The target is alanine--tRNA ligase from Candidatus Bathyarchaeota, possibly a single domain of it.

Target sequence: MIQTANEAIKQNESTVTIFFGSNKKIANIVVMAGNTAVKKGVNAVEIVKKVAPIIGGGGGGKINFAQGGGPKPQNLQEAIRKAKELIKIQLEK

Starting nanobody, numbered sequentially: QVQLVESGGGSVQAGGSLRLSCAASGTTIRTLDIGWFRQAPGKEREGVAALEPSFNIMYYADSVKGRFTVSLDNAKNTVYLQMNSLKPEDTALYYCAAVEETDYESIEPKDFDYWGQGTQVTVSA

This is the structural model for those sequences.
């Protein structure tokens, strides 16, 4: 249950957290960013919108929380690598 | 030479908790990307959680979301995996793994260069 997992995750102000999963049919990715990470330039919805197409789908959310999913679970690791790259680019600005 | 040693495994009833440790030597652990992987009998090794300390990025598989937490103790050069609300399906050999350098890693075993020996976690119903 997405709600339970979100409630259990401690928000670290400077932390960006990626949740990922897949089954035989679909993959999903969630990006969460603490308030300090957002102030440093992290934008979770921008990341998800760029990586969700990699898994064949779409996504959305807010600057500090976004989720996406799609029917190409074989591409999940590529999407994770791209999300990491984008987070680092955002933080280095 | 980087070496990783896991500890903290054991047997616990479902609903219980364990904390795994991954102590590093030969380097400063915060300069590495660190991942926790697990392998149940007859299954492939899978990524469970990871930490990239330089950018404060954390990764969790959905299967452990909300139950497992990764953390770092710089003074002890150690990464922890706190495992709460354990289920029988969490039974596996748990490995700590690490890699220097950074732009290409994901949560796949092939992306990690250094591996511990593994520590067994057994969760009974």
């Amino acid at each position: 249950m997405i709600q339970t997992a979100n409630e259990a995750i401690k928000q670290n102000e400077s932390t960006v957290t990626i949740f990922f999963g897949s089954n035989k049919k679909i993959a999903n990715i969630v990006v969460m960013a603490g308030n300090t990470a957002v102030k440093k330039g992290v934008n979770a919805v921008e990341i998800v919108k760029k990586v969700a197409p990699i898994i064949g789908g779409g996504g959305g959310g807010k600057i500090n929380f976004a989720q996406g999913g799609g029917p190409k679970p074989q591409n999940l690791q590529e999407a994770i690598r791209k999300a990491k790259e984008l987070i680092k680019i955002q933080l280095e600005k | 030479q980087v070496q990783l040693v896991e500890s903290g495994g054991g047997s616990v009833q479902a609903g219980g908790s364990l904390r795994l440790s991954c102590a590093a030597s030969g380097t400063t652990i915060r300069t590495l990307d660190i991942g926790w992987f697990r392998q149940a009998p007859g299954k492939e090794r899978e990524g469970v959680a990871a930490l990239e300390p330089s950018f404060n990025i954390m990764y969790y598989a959905d299967s452990v979301k909300g139950r497992f937490t990764v953390s770092l103790d710089n003074a002890k050069n150690t990464v922890y995996l706190q495992m709460n609300s354990l289920k029988p399906e969490d039974t596996a050999l748990y490995y700590c793994a690490a890699v220097e350098e950074t732009d290409y890693e994901s949560i796949e075993p092939k992306d990690f260069d250094y591996w511990g020996q593994g520590t067994q976690v057994t969760v009974s119903a």

Nothing was measured: all structures and effects on binding are a model's predictions.

## Trial 1: Y59D

The binder's Tyr59, in CDR2, lay against the target's Ile18 and Ile80. With Y59D, predicted engagement of the target waned sharply, and the edit was dropped. The variant could not be placed reliably, probably because a short, charged side chain cannot cover those hydrophobic residues.

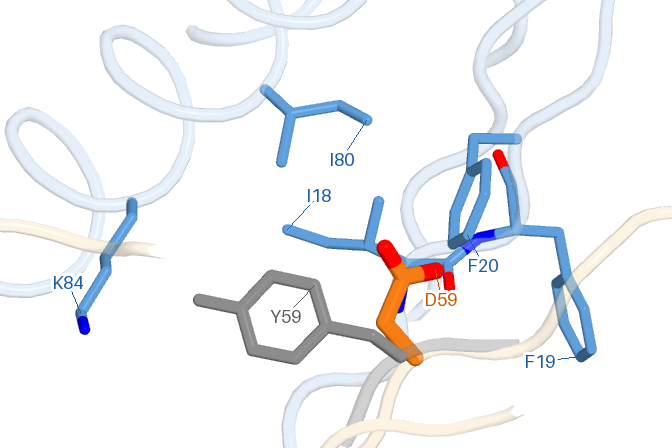
Y59D overlaid on the earlier pose near target Ile18, Phe20 and Ile80, with the old side chain gray, the new orange and target residues blue. These views use one predicted model apiece and draw its polar contacts as dashes; a bond that most other predictions lack is treated as absent in the text.

## Trial 2: Y104V

Tyr104, in CDR3, only grazed the target's Arg81. Y104V made the nanobody a better predicted binder and was carried forward. Val104 formed a backbone hydrogen bond to Arg81, while the binder's Ile57 and Ile107 gained contact with target Lys88 and Ile80, respectively. The loop may have settled more closely without the tyrosine.

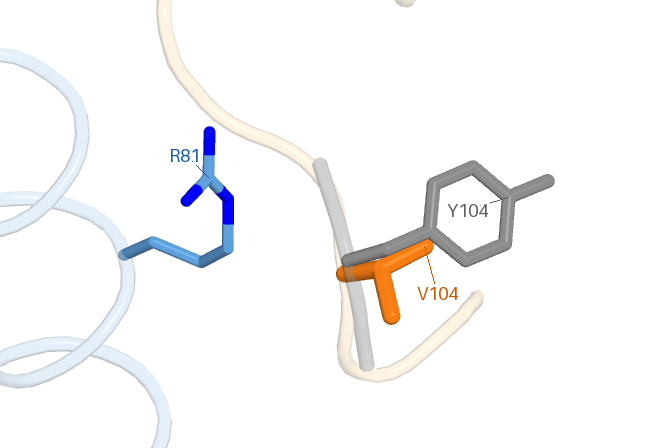
Y104V beside target Arg81.

## Trial 3: M58V

Met58, in CDR2, touched target Thr15 and paired backbone to backbone with Val16 and Ile18. M58V was a probable wash in the model and was not kept. Valine preserved these contacts and added target Thr17. Strand pairing uses main-chain atoms, which likely explains the tolerance.

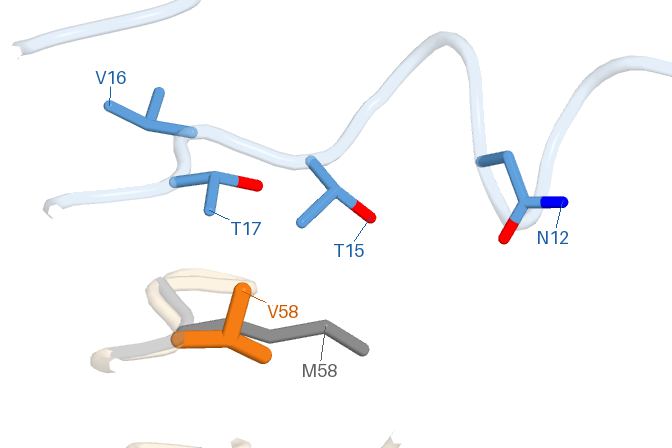
M58V near target Thr15, Val16 and Thr17.

## Trial 4: T102D

Thr102, in CDR3, made a backbone hydrogen bond to target Lys84. T102D seemed inconsequential for predicted binding and was left out. The bond moved to target Lys88, apparently an even trade, and the new carboxylate formed no salt bridge.

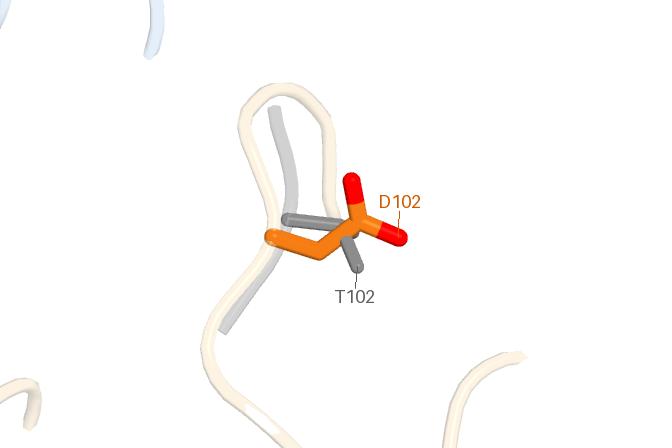
T102D, with no target residue close enough to draw.

## Trial 5: Y59K

In the best design so far, Tyr59 rested on target Ile18, Ile80 and Lys84. Predicted engagement fell steeply with Y59K, so tyrosine stayed. Again no dependable pose emerged. With both charges disfavored, this site between the target's strand and helix probably needs a broad, uncharged side chain.

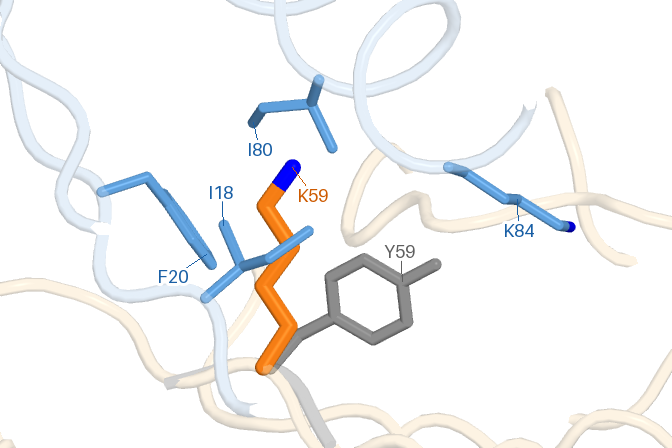
Y59K overlaid on the earlier pose near target Ile18, Ile80 and Lys84.

## Trial 6: V104F

Val104 reached target Arg81 through a backbone hydrogen bond. Relative to the best design so far, V104F gave a better predicted binder and was adopted. Phe104 lay against target Lys84 and made its backbone bond there, although the binder's Glu52 lost its salt bridge to that lysine. The ring may suit lysine's aliphatic stem, but the contacts do not explain why tyrosine did less well.

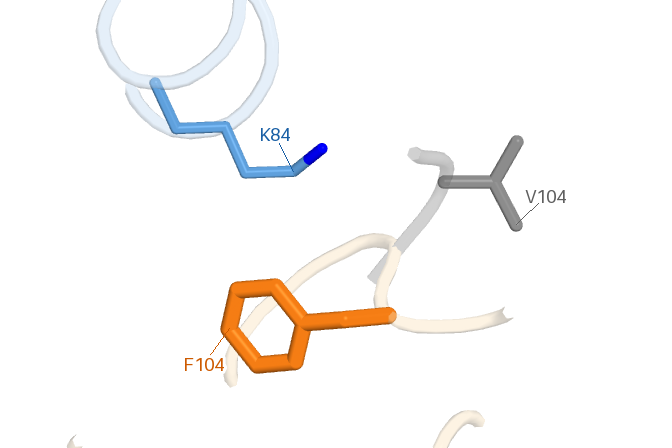
V104F beside target Lys84, with the old binder overlaid on the new pose.

## Trial 7: E108D

Glu108, in CDR3, leaned on target Gln77. E108D came out as a probable wash for modelled binding and was set aside. The shorter acid still reached Gln77, suggesting that length mattered little. The binder's Phe55 lost contact with target Leu91 at no evident cost.

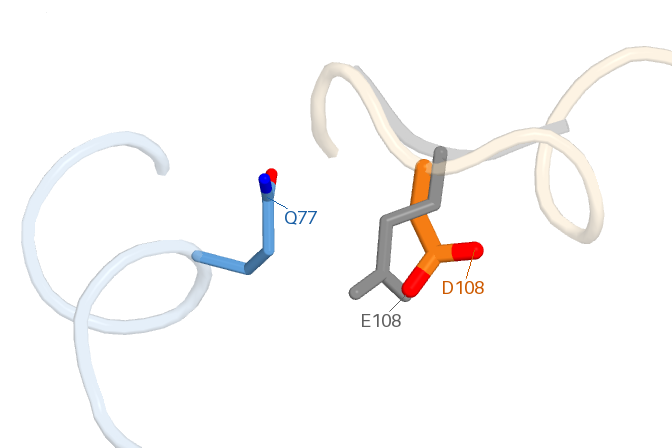
E108D beside target Gln77.

## Trial 8: I107V

Ile107, in CDR3, sat against target Phe20 and made a backbone hydrogen bond to Gln77. Placed in the best design so far, I107V appeared highly unfavorable to predicted binding and was discarded. The model found no convincing arrangement for the complex. Losing a methyl group may have loosened the hydrophobic fit, though that is a small change for so large an effect.

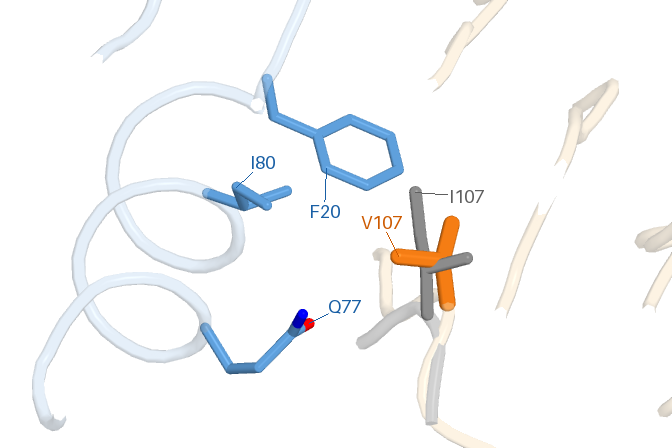
I107V overlaid on the earlier pose near target Phe20, Gln77 and Ile80.

## Trial 9: E105T

Glu105, in CDR3, formed a salt bridge with target Arg81. Computed engagement waned greatly with E105T, and glutamate was retained. Threonine only brushed Arg81 and Lys84, and the pose shifted. The binder's Glu52 regained its bridge to Lys84, but Phe104 lost its hold on that lysine and Ile57 left target Lys88. The acid probably anchored the loop to this basic helix.

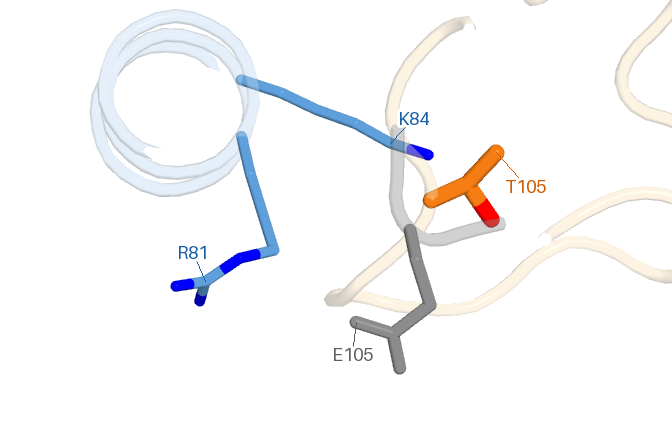
E105T near target Arg81 and Lys84.

## Trial 10: F55L

Phe55, in CDR2, lay across target Lys88 and Leu91. F55L made the nanobody a better binder in the prediction and was carried forward. Leucine only skimmed Lys84 and Leu91, while the binder's Glu52 moved its salt bridge from Lys88 to Lys84 and nestled against it. Ile57 lost its contact with Lys88, and Phe104 its packing against Lys84. The smaller side chain perhaps let CDR2 sit more comfortably along the helix.

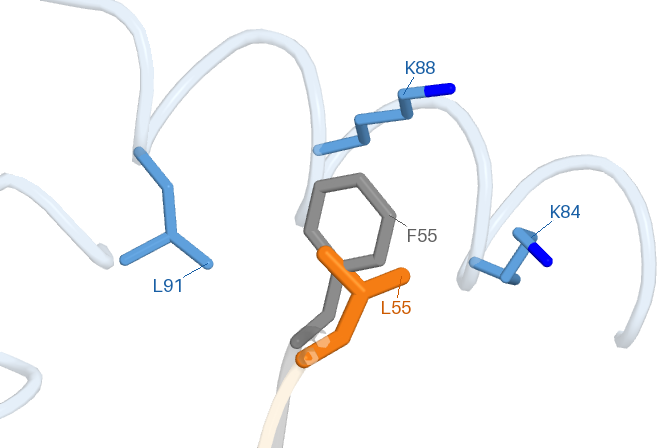
F55L near target Lys84, Lys88 and Leu91.

## Trial 11: F104V

Phe104 now made only glancing contact with target Lys84. F104V was a probable impairment to modelled binding, so phenylalanine remained. Valine just reached target Arg81, and the binder's Leu55 closed onto Lys84. Such light contacts hardly explain the preference, but it agreed with trial 6.

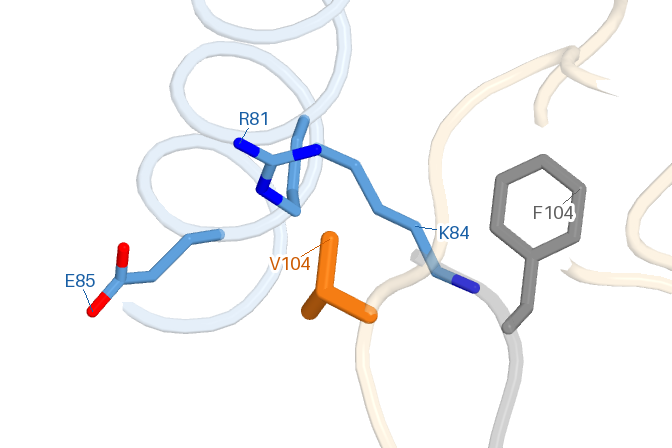
F104V near target Arg81 and Lys84, with the old binder overlaid on the new pose.

## Trial 12: I107V

Ile107 still met target Phe20 and Gln77, now in a binder carrying Leu55. Here I107V seemed to make little difference to predicted binding and was not adopted. Valine kept both the Phe20 contact and the backbone bond to Gln77. Only F55L separated this from trial 8, so Leu55 may have made the interface more forgiving.

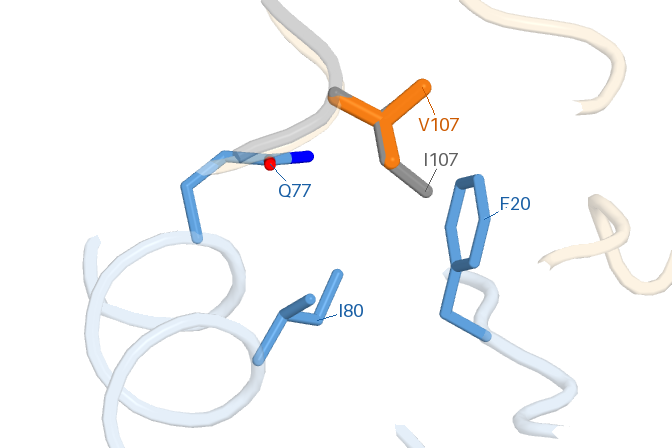
I107V near target Phe20, Gln77 and Ile80.

## Trial 13: S106T

Ser106, in CDR3, lightly touched target Gln77 and Arg81. Predicted engagement persisted essentially unchanged with S106T, and serine stayed. Threonine fitted more snugly against both residues, but an extra methyl group between polar side chains presumably offered little.

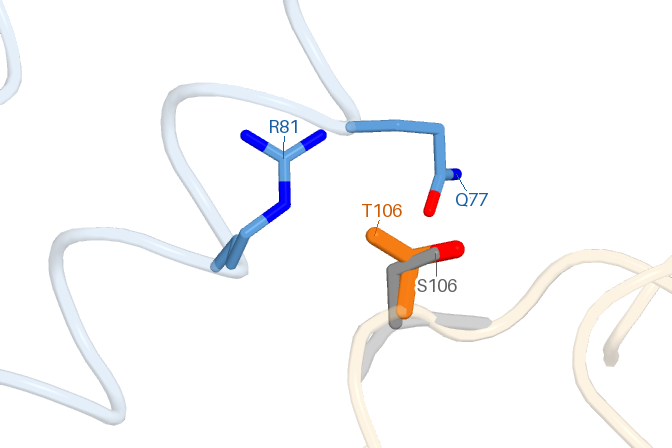
S106T near target Gln77 and Arg81.

## Trial 14: S106Q

S106Q put a longer amide where Ser106 skirted target Gln77 and Arg81. It made a far poorer predicted binder and was dropped. Glutamine leaned on Arg81 alone. The loss came even though the binder's Leu55 gained contact with target Lys84 and Asp103 formed a salt bridge with target Lys88. The longer side chain may have disturbed how the loop sat.

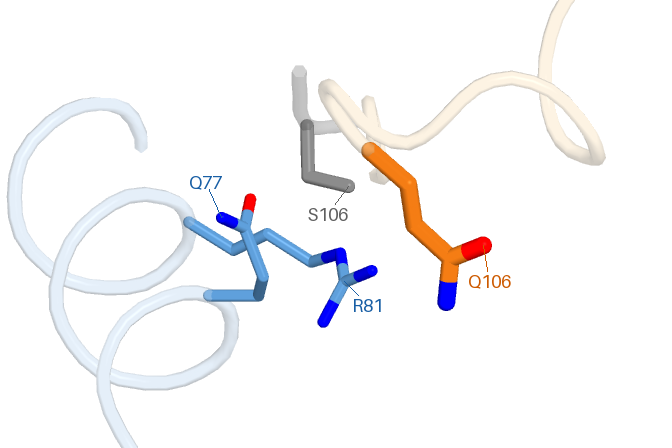
S106Q near target Gln77 and Arg81.

## Trial 15: S106N

S106N placed a shorter amide at the same fringe of target Gln77 and Arg81. The prediction was a probable wash, and the edit was left out. Asparagine rested against Gln77 and hydrogen-bonded to its backbone. Length, more than the amide group, was therefore the likely trouble with glutamine.

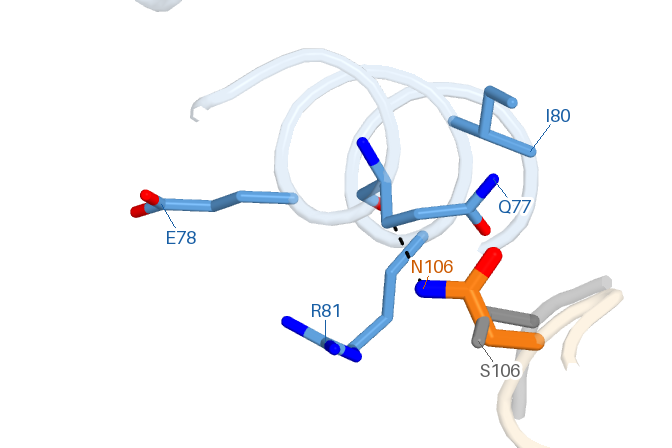
S106N near target Gln77, Ile80 and Arg81.

## Trial 16: M58L

Met58 still touched target Thr15 and paired with the Val16 and Ile18 backbone. M58L appeared neutral for computed binding, so methionine remained. Leucine kept these contacts and also reached target Gln11 and Thr17. As with valine, the main chain seemed to do the important work.

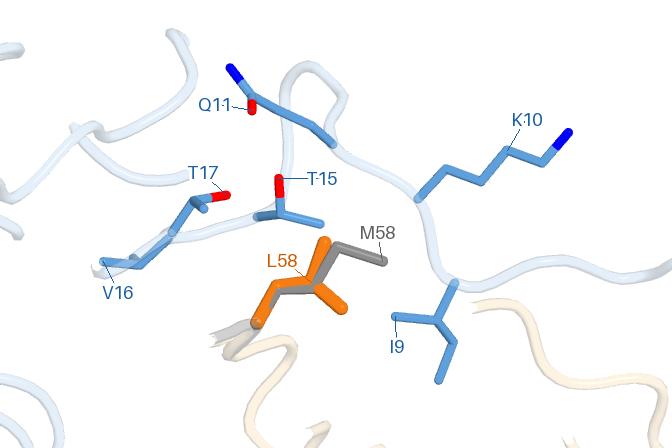
M58L near target Gln11, Thr15, Val16 and Thr17.

## Trial 17: N56F

Asn56, in CDR2, shared a main-chain hydrogen bond with target Val16. Modelled engagement waned with N56F, and it was discarded. The bond survived, and the ring met target Ser14 and Thr15. That polar loop probably offered little to an aromatic group, and asparagine may better suit the local backbone shape.

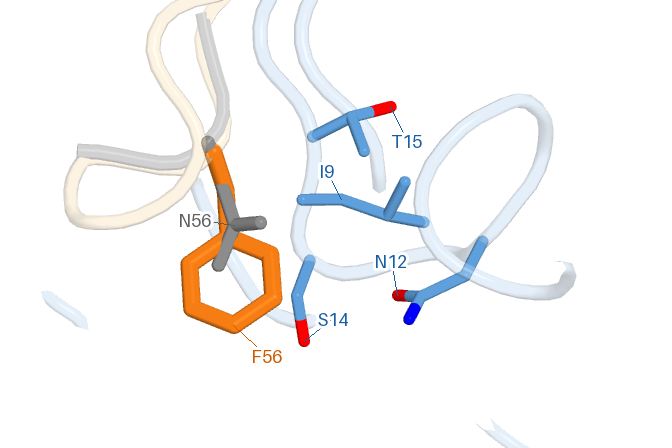
N56F near target Ser14 and Thr15.

## Trial 18: T31S

Thr31, in CDR1, had no consistent contact with the target. T31S gave an equivalent predicted binder and was not kept. Serine also stayed clear of the interface, which likely explains the indifference.

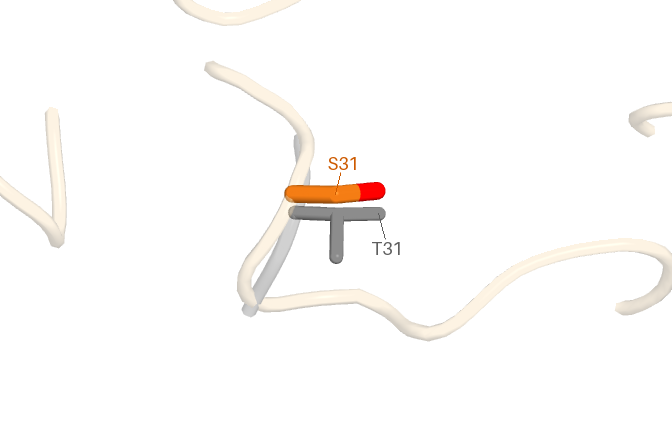
T31S, with no target residue near enough to show.

## Trial 19: I107K

I107K put a charge where Ile107 met target Phe20 and bonded through the backbone to Gln77. The model indicated a probable impairment, so isoleucine stayed. Lysine kept the bond but lost Phe20 and came close to the like charge of target Lys84. Those changes probably outweighed the contacts that the binder's Asp33, Leu55 and Thr102 gained with Lys84.

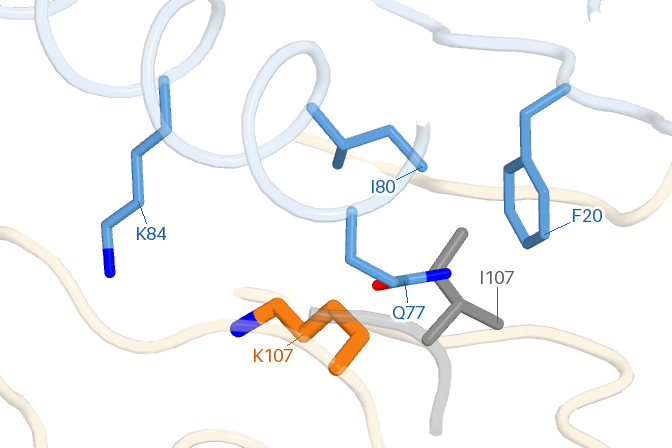
I107K near target Phe20, Gln77 and Lys84.

## The final design

The best design overall came from trial 10 and differed from the start by F55L and Y104F. Its predicted binding was far better, and its interface was modelled with confidence.

Final sequence: QVQLVESGGGSVQAGGSLRLSCAASGTTIRTLDIGWFRQAPGKEREGVAALEPSLNIMYYADSVKGRFTVSLDNAKNTVYLQMNSLKPEDTALYYCAAVEETDFESIEPKDFDYWGQGTQVTVSA

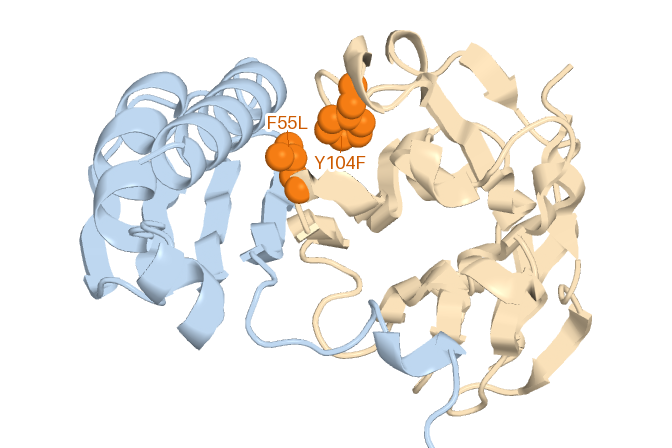
The final complex, with the target pale blue, the binder pale orange and the changed side chains as orange spheres.

## What this target wants

The predictions favored a binder that pairs with the target's Val16 to Phe20 strand through the backbone of Asn56, Met58, Tyr60 and Asp62. Position 58 accepted methionine, valine or leucine. Hydrophobic cover came from the binder's Tyr59 over target Ile18 and Ile80, Ile57 against Ile87, and Ile107 against Phe20.

Along the basic helix, the model favored Glu105 opposite target Arg81 and placed the binder's Glu52 opposite Lys84. At the binder's margins it preferred leucine to phenylalanine at 55, phenylalanine to valine or tyrosine at 104, and a compact polar residue at 106.

The predictions argued against charge at binder positions 59 and 107, loss of the acid at 105, phenylalanine at 56 and glutamine at 106. Valine at 107 was tolerated only once Leu55 was present, and extra contacts alone often brought no predicted gain.